# Fitting a minibinder to the helices of phosphoheptose isomerase

A leucine sits on a helix of phosphoheptose isomerase from Planctomycetota, offering a greasy surface to anything that approaches. Around it lie alanines, a proline and a second leucine, bordered by charged side chains. Our starting design, a helical minibinder of 64 residues, covers this patch with its first and third helices.

Target sequence: MEDLISKLIAEHRAALDRMDAARRGELREAAKLLSDCFKAGGAVYICGNGGSAADAQHIAGELTGRYLRERRALNCIALTVNTSNLTAIGNDYDFERVFARQVEAHGRRGDVLWAISTSGKSANVLRAIEAAKKLGMMVLGFAGATGGPMAALCDVCYRAPCETTYGIQQLHELGYHVVCDLVERAAEE

Starting binder: SRRERRDAKMSELFDEFLERVMRGGADEAEEYFEARIEAYGDDADEFDYRFLASARRLRKRRRS

Predicted complex (target, then binder):
Amino acid sequence: MEDLISKLIAEHRAALDRMDAARRGELREAAKLLSDCFKAGGAVYICGNGGSAADAQHIAGELTGRYLRERRALNCIALTVNTSNLTAIGNDYDFERVFARQVEAHGRRGDVLWAISTSGKSANVLRAIEAAKKLGMMVLGFAGATGGPMAALCDVCYRAPCETTYGIQQLHELGYHVVCDLVERAAEE
Amino acid sequence: SRRERRDAKMSELFDEFLERVMRGGADEAEEYFEARIEAYGDDADEFDYRFLASARRLRKRRRS
């Protein structure tokens, strides 16, 4: 039997090989969407569950902090980190609204919601997208190969070419670091 | 208020879009919103057109 470590590495290589022109185009469009938002003085709000909640926090650190280049601070906020928001909204309303309520409070026309859902079916992410659309925000999605219903609701959606949650999240990390690099380079100008 | 009515209609059609996609995919969602636009004519809601466009994008992506 194949060694498990070798099998998982081989799966990752195969996933990278599926990063074709269409997937690369999605990353380019994602970067353009964010860069246009930042140039117009807008904010980016990021949501997701579990590992994608950590991804949201990671991305916010790269953009509000910096990734590779010295440049101005970019307004990017993870909706996954304020435990008072999460517990109060979850307790007083329901967990479907934990991101949507924050979008309602902070979002403005011209801002971007960065929605991360490996399945494309996460109820609290879909509710955040609904809230964003009501406010005239643009929606950037990070999803898996199928994209689920979420992909059809995004202005731009990067569909990582994997089926497993862990494989999707591996390619999401590649994807958002590519996006952060491109956005950071655009911000210098 | 007008904003409250707009938001309520958007929520209604958002939920219909999700239900149709989950039940019968892009084809069912497209058929549903095409039928609504035909039935309502000039009274069709702005979100009927937006969700029709969403359904068509979903169908297109199934080919890629």

Every structure and binding effect described here is computed, with nothing measured. Each mutant is built on the best design so far, called the template, and its replacements are carried forward only if they improve predicted binding.

## Helix 1 and the charged border

The first mutant carries F14->S in binder helix 1, where the phenylalanine rests against the target's L126, E130 and L153. In this binder, the replacement is predicted to reduce binding sharply. No reliable bound arrangement emerges, probably because a small, polar serine leaves bare the nonpolar surface that the ring covers.

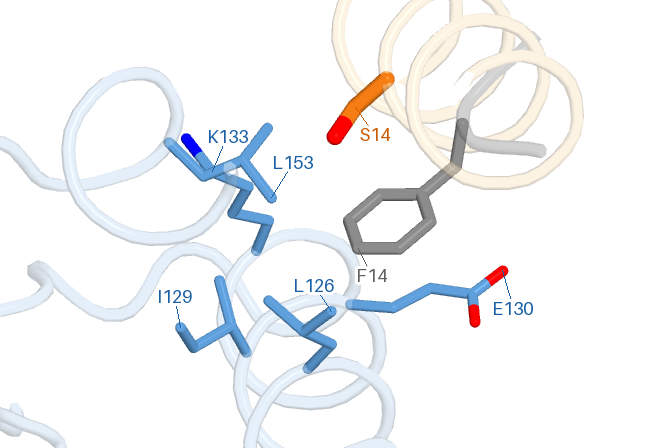
F14->S is shown with the old side chain in gray, the new one in orange, and target residues L126, I129, E130, K133 and L153 in blue. The close-ups each come from a single predicted structure, whose polar contacts are dashed; the discussion ignores those that don't recur across predictions.

Next come R3->F and D7->W, early in helix 1, where R3 grazes the target's L135 and D7 leans on its K134. The pair likely makes this a much looser binder than the template. The model cannot place the mutant with confidence. Large rings may suit this charged border poorly, though neither replacement can be blamed individually.

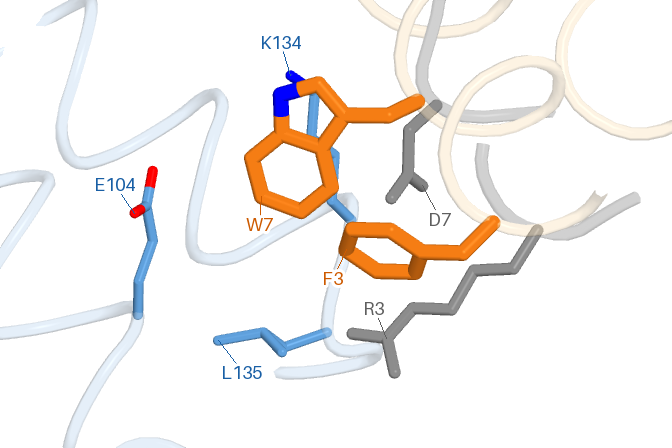
D7->W and R3->F appear with target residues E104, K134 and L135.

Another mutant combines S11->A, F14->L and R57->E. In the template, S11 hydrogen bonds to the target's E130 and K134, F14 covers its leucines, and R57 in helix 3 brushes its A152 and C154. The computed verdict on binding is strongly unfavorable. There is no dependable complex to inspect, so the loss of the serine hydroxyl, the loss of the ring and the charge reversal all remain suspects.

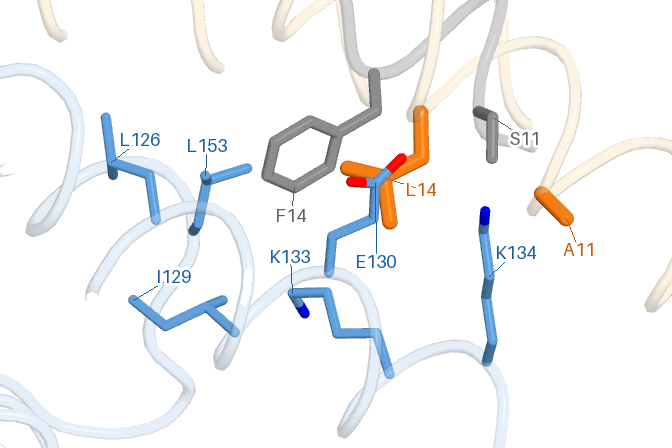
F14->L and S11->A are drawn among target residues including L126, E130, K134 and L153.

## Along helix 3

R61->Y changes a binder arginine that lies against the target's A151 and hydrogen bonds to its backbone. Introduced into this binder, the replacement is a predicted improvement, and the mutant becomes the template. The tyrosine still touches A151 and also reaches the target's R159, with both packing and a backbone hydrogen bond. A flat ring is a good partner for arginine, and removing a positive charge near R159 may also help.

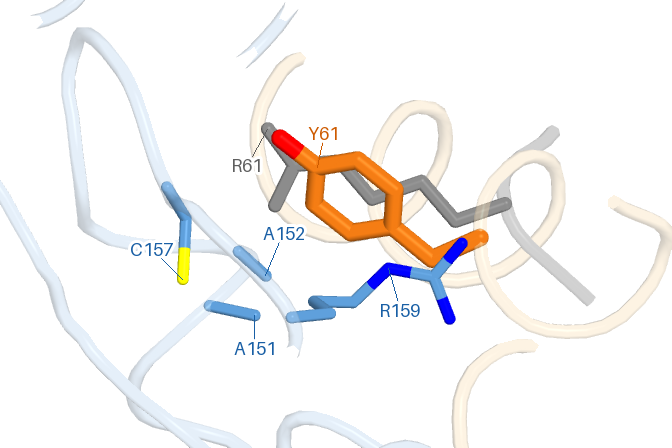
R61->Y is shown beside target residues A151, A152, C157 and R159.

F51->Y adds a hydroxyl to a binder ring that rests on the target's L153. This is expected to reduce binding. The tyrosine still meets L153, so the contacts do not explain the drop. One possibility is that the site favors phenylalanine's exact shape and wholly nonpolar surface.

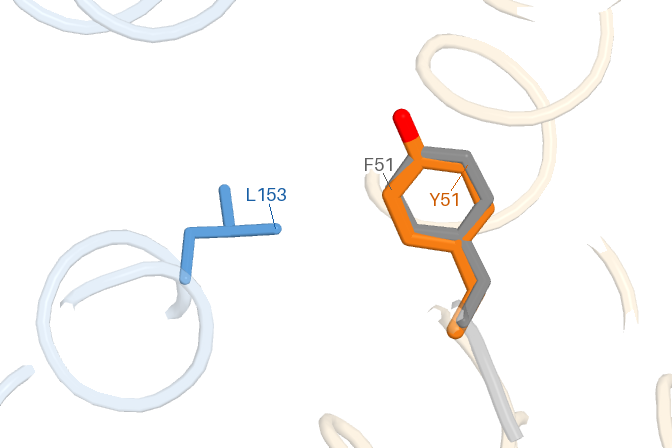
F51->Y appears next to the target's L153.

## The hydrophobic center and its flanks

F14->H puts histidine in place of the binder ring lying between the target's E130 and L153. The replacement likely leaves the binder far looser than the template. No convincing complex forms in the model, which suggests that aromaticity alone is insufficient here: histidine's ring is smaller and much more polar.

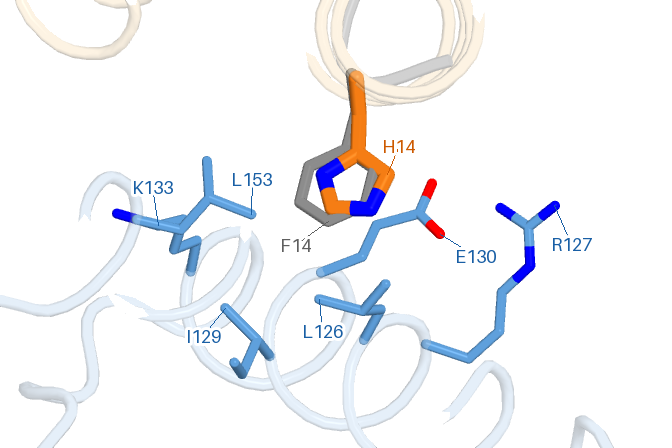
F14->H is drawn among target residues including L126, I129, E130 and L153.

F14->E and V21->L change that same ring along with a helix 1 valine that touches the target's P149. Evaluated for predicted binding, the pair is highly unfavorable. The binder's placement becomes uncertain. A carboxylate beside the target's leucines and negative E130 is a plausible cause, although V21->L may contribute.

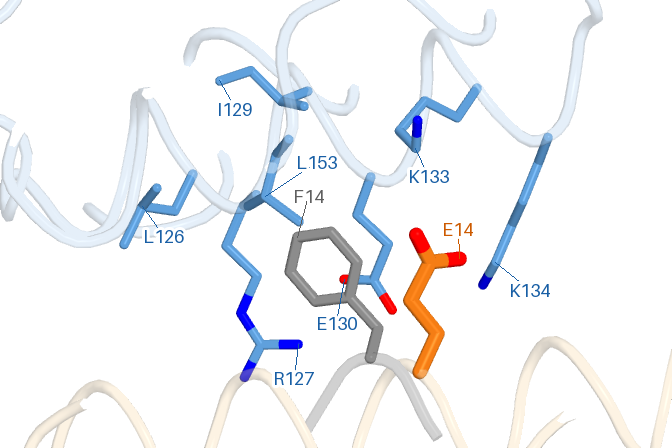
F14->E is shown with target residues including L126, R127, E130 and L153.

The next mutant joins D7->R, S11->A and Y61->R. The binder's D7 touches the target's K134, S11 hydrogen bonds to E130 and K134, and Y61 lies against A151 and R159. Together, the replacements are a large setback for modelled binding, with no trustworthy complex. They undo the earlier tyrosine gain, remove the serine's hydrogen bonds and put a positive charge near K134, any of which could matter.

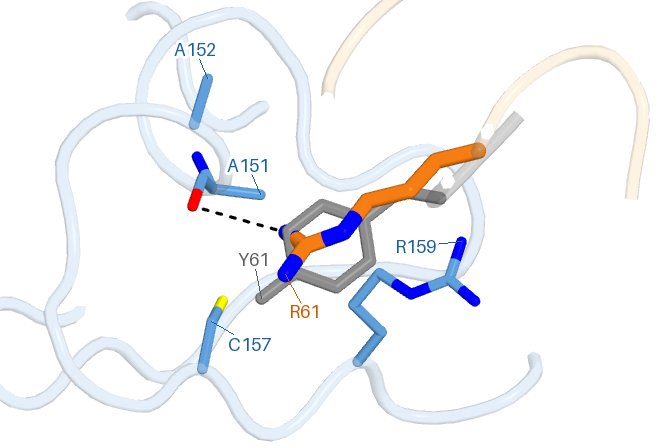
Y61->R appears beside target residues A151, A152, C157 and R159.

F17->N replaces another helix 1 phenylalanine in contact with the target's L153. In this binder, it greatly reduces predicted binding. The mutant finds no clear place on the target, presumably because a short, polar amide cannot cover leucine as the ring does.

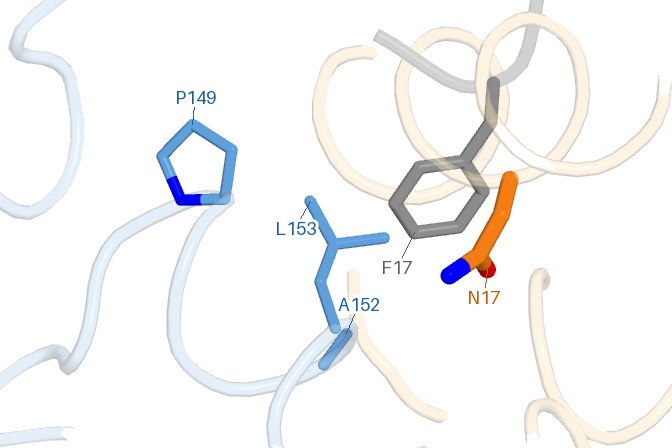
F17->N is drawn with target residues P149, A152 and L153.

## Target side chains and exposed backbone

M10->F and R57->K arrive together. The binder's M10 lies along the target's E130, K133 and K134, while R57 in this template hydrogen bonds to the backbone of the target's A152. The pair likely makes a tighter binder, and both replacements join the template. F10 keeps the methionine's neighbors, perhaps covering the carbon stems of those charged side chains more fully. K57 rests on A152 and hydrogen bonds to the backbone of the target's C154. Either replacement, or both, could supply the gain.

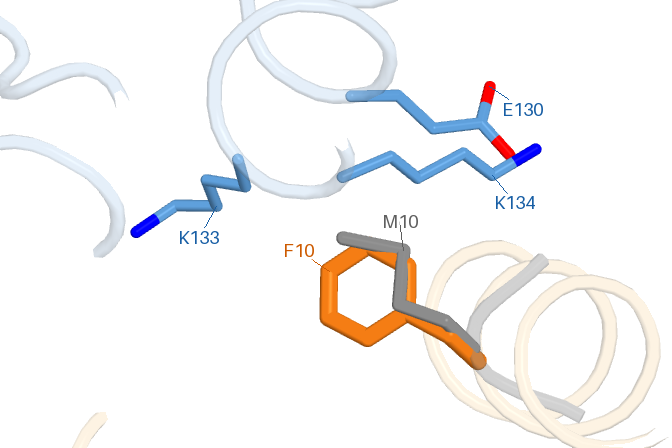
M10->F is shown against target residues E130, K133 and K134.

Another mutant carries R2->E, E30->V and S54->A. The binder's R2 in helix 1 and E30 in helix 2 make no lasting contact with the target, whereas S54 in helix 3 touches the target's A152 and hydrogen bonds to its backbone. The computed call on binding is neutral, so the template stays. E2 and V30 remain outside the interface, and A54 keeps the packing without the hydrogen bond.

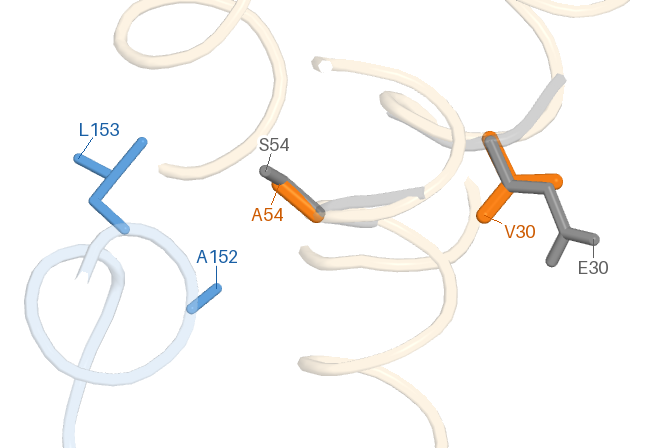
S54->A and E30->V are shown, along with target residues A152 and L153.

S54->A on its own removes the same hydroxyl from beside the target's A152. It is a neutral change for predicted binding. Alanine again sits against A152, suggesting that a small side chain is enough here and the hydrogen bond adds little.

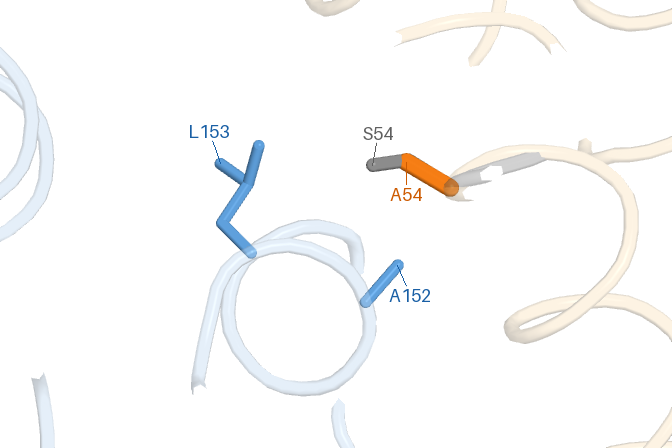
S54->A appears beside target residues A152 and L153.

## Around the target's L153, K134 and P149

F51->L exchanges the helix 3 ring on the target's L153 for a branched side chain. In this binder, the replacement is predicted to reduce binding. The new leucine only skims L153. Taken with the tyrosine result, this suggests that the position needs both reach and a nonpolar tip.

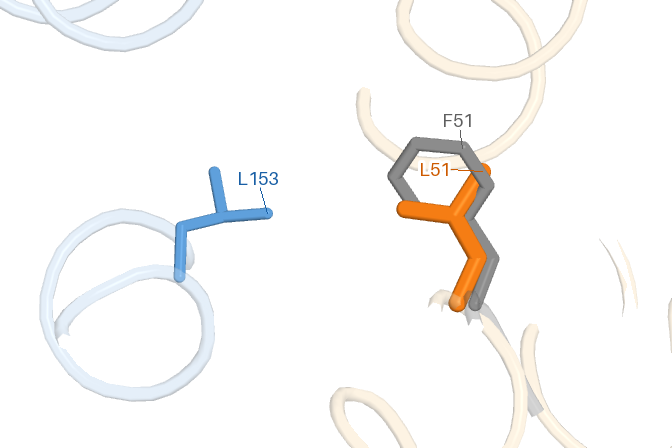
F51->L is drawn next to the target's L153.

D7->N removes the charge from the binder residue leaning on the target's K134. It likely makes the binder neither tighter nor looser than the template. Asparagine keeps the contact, so the negative charge appears dispensable when the shape is preserved.

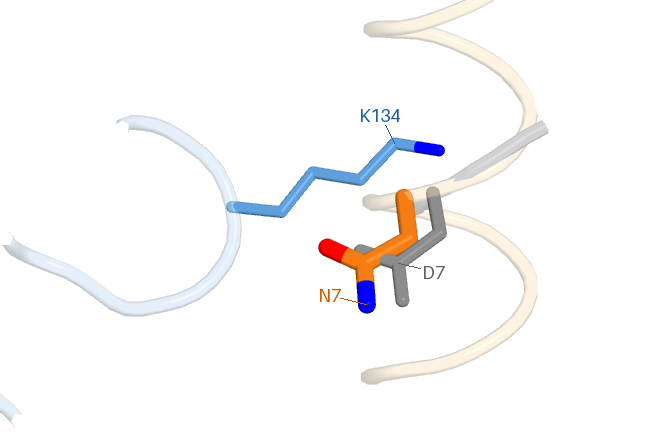
D7->N is shown beside the target's K134.

V21->A, D45->H and R62->E are tested together. The binder's V21 rests on the target's P149, while D45 in a loop and R62 in helix 3 have no persistent target partners. The predicted effect on binding is favorable, and this mutant becomes the template.

A21 now only brushes P149, and H45 and E62 stay out of steady contact. Elsewhere, the binder's L18 leaves P149, while F14 gains contact with the target's I129. The smaller alanine may let helix 1 settle differently, but the altered charges could matter too, and no single replacement can take the credit.

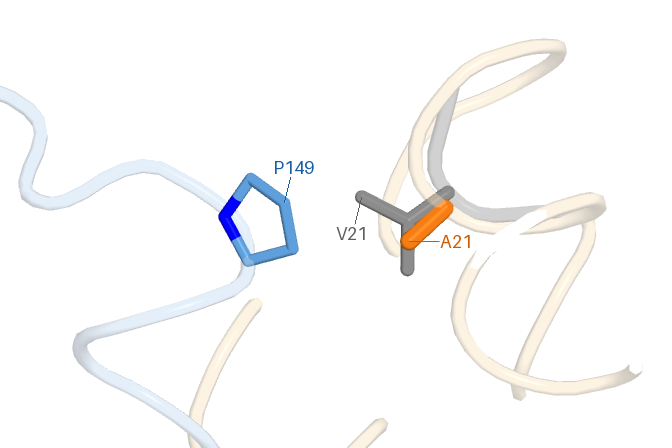
V21->A appears next to the target's P149.

F14->Y adds a hydroxyl to the binder ring that now touches the target's I129, E130 and L153. Introduced here, it is a neutral change for computed binding, so phenylalanine stays. Tyrosine keeps those contacts, rests against the target's L126 and hydrogen bonds to its backbone, while the binder's S54 loses its hydrogen bond to the target's A152. Preserving the six-membered ring probably explains why this replacement is tolerated.

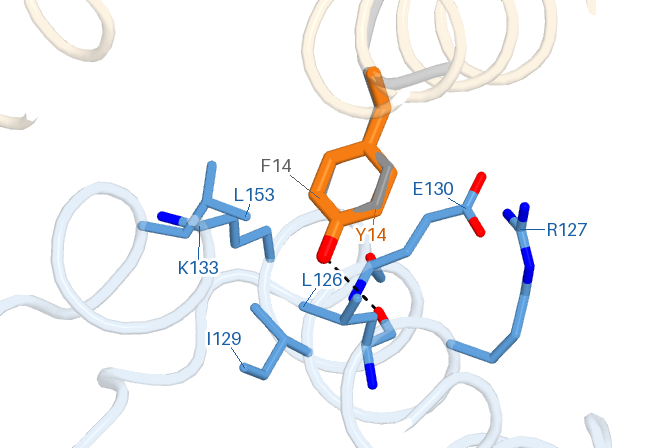
F14->Y is drawn among target residues including L126, I129, E130 and L153.

## The whole interface

The best design carries M10->F, V21->A, D45->H, R57->K, R61->Y and R62->E. It is predicted to bind far better than the starting design, with a confidently modelled interface.

Final binder: SRRERRDAKFSELFDEFLERAMRGGADEAEEYFEARIEAYGDDAHEFDYRFLASARKLRKYERS

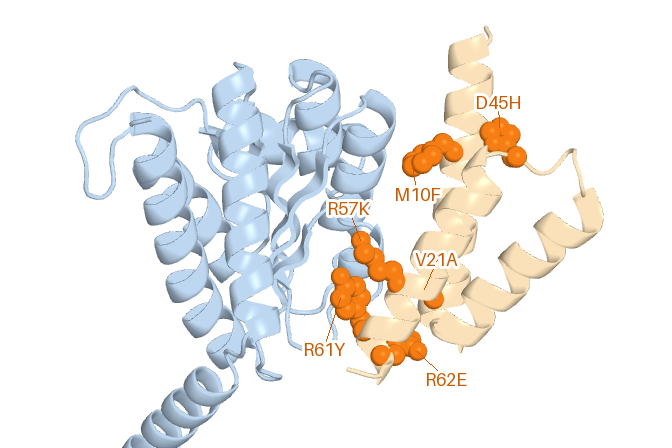
The final complex shows the target in pale blue and the binder in pale orange, with side chains that differ from the start as orange spheres.

The predictions favor an aromatic cover over the target's L153, supplied by binder positions 14, 17 and 51. Phenylalanine suits each, and tyrosine is tolerated at 14. They also favor tyrosine over arginine at binder position 61, beside the target's A151 and R159. The binder's F10, against the target's charged border, and K57, at its exposed backbone, are favored as a pair, while A21 is supported only alongside H45 and E62.

Compact side chains serve at binder positions 7 (aspartate or asparagine) and 54 (serine or alanine). Keeping the binder's S11 to hydrogen bond with the target's E130 and K134 looks prudent, although it is never replaced alone. The predictions argue against leucine or tyrosine at binder position 51 and, most strongly, against trading the ring at 14 or 17 for a smaller, polar side chain.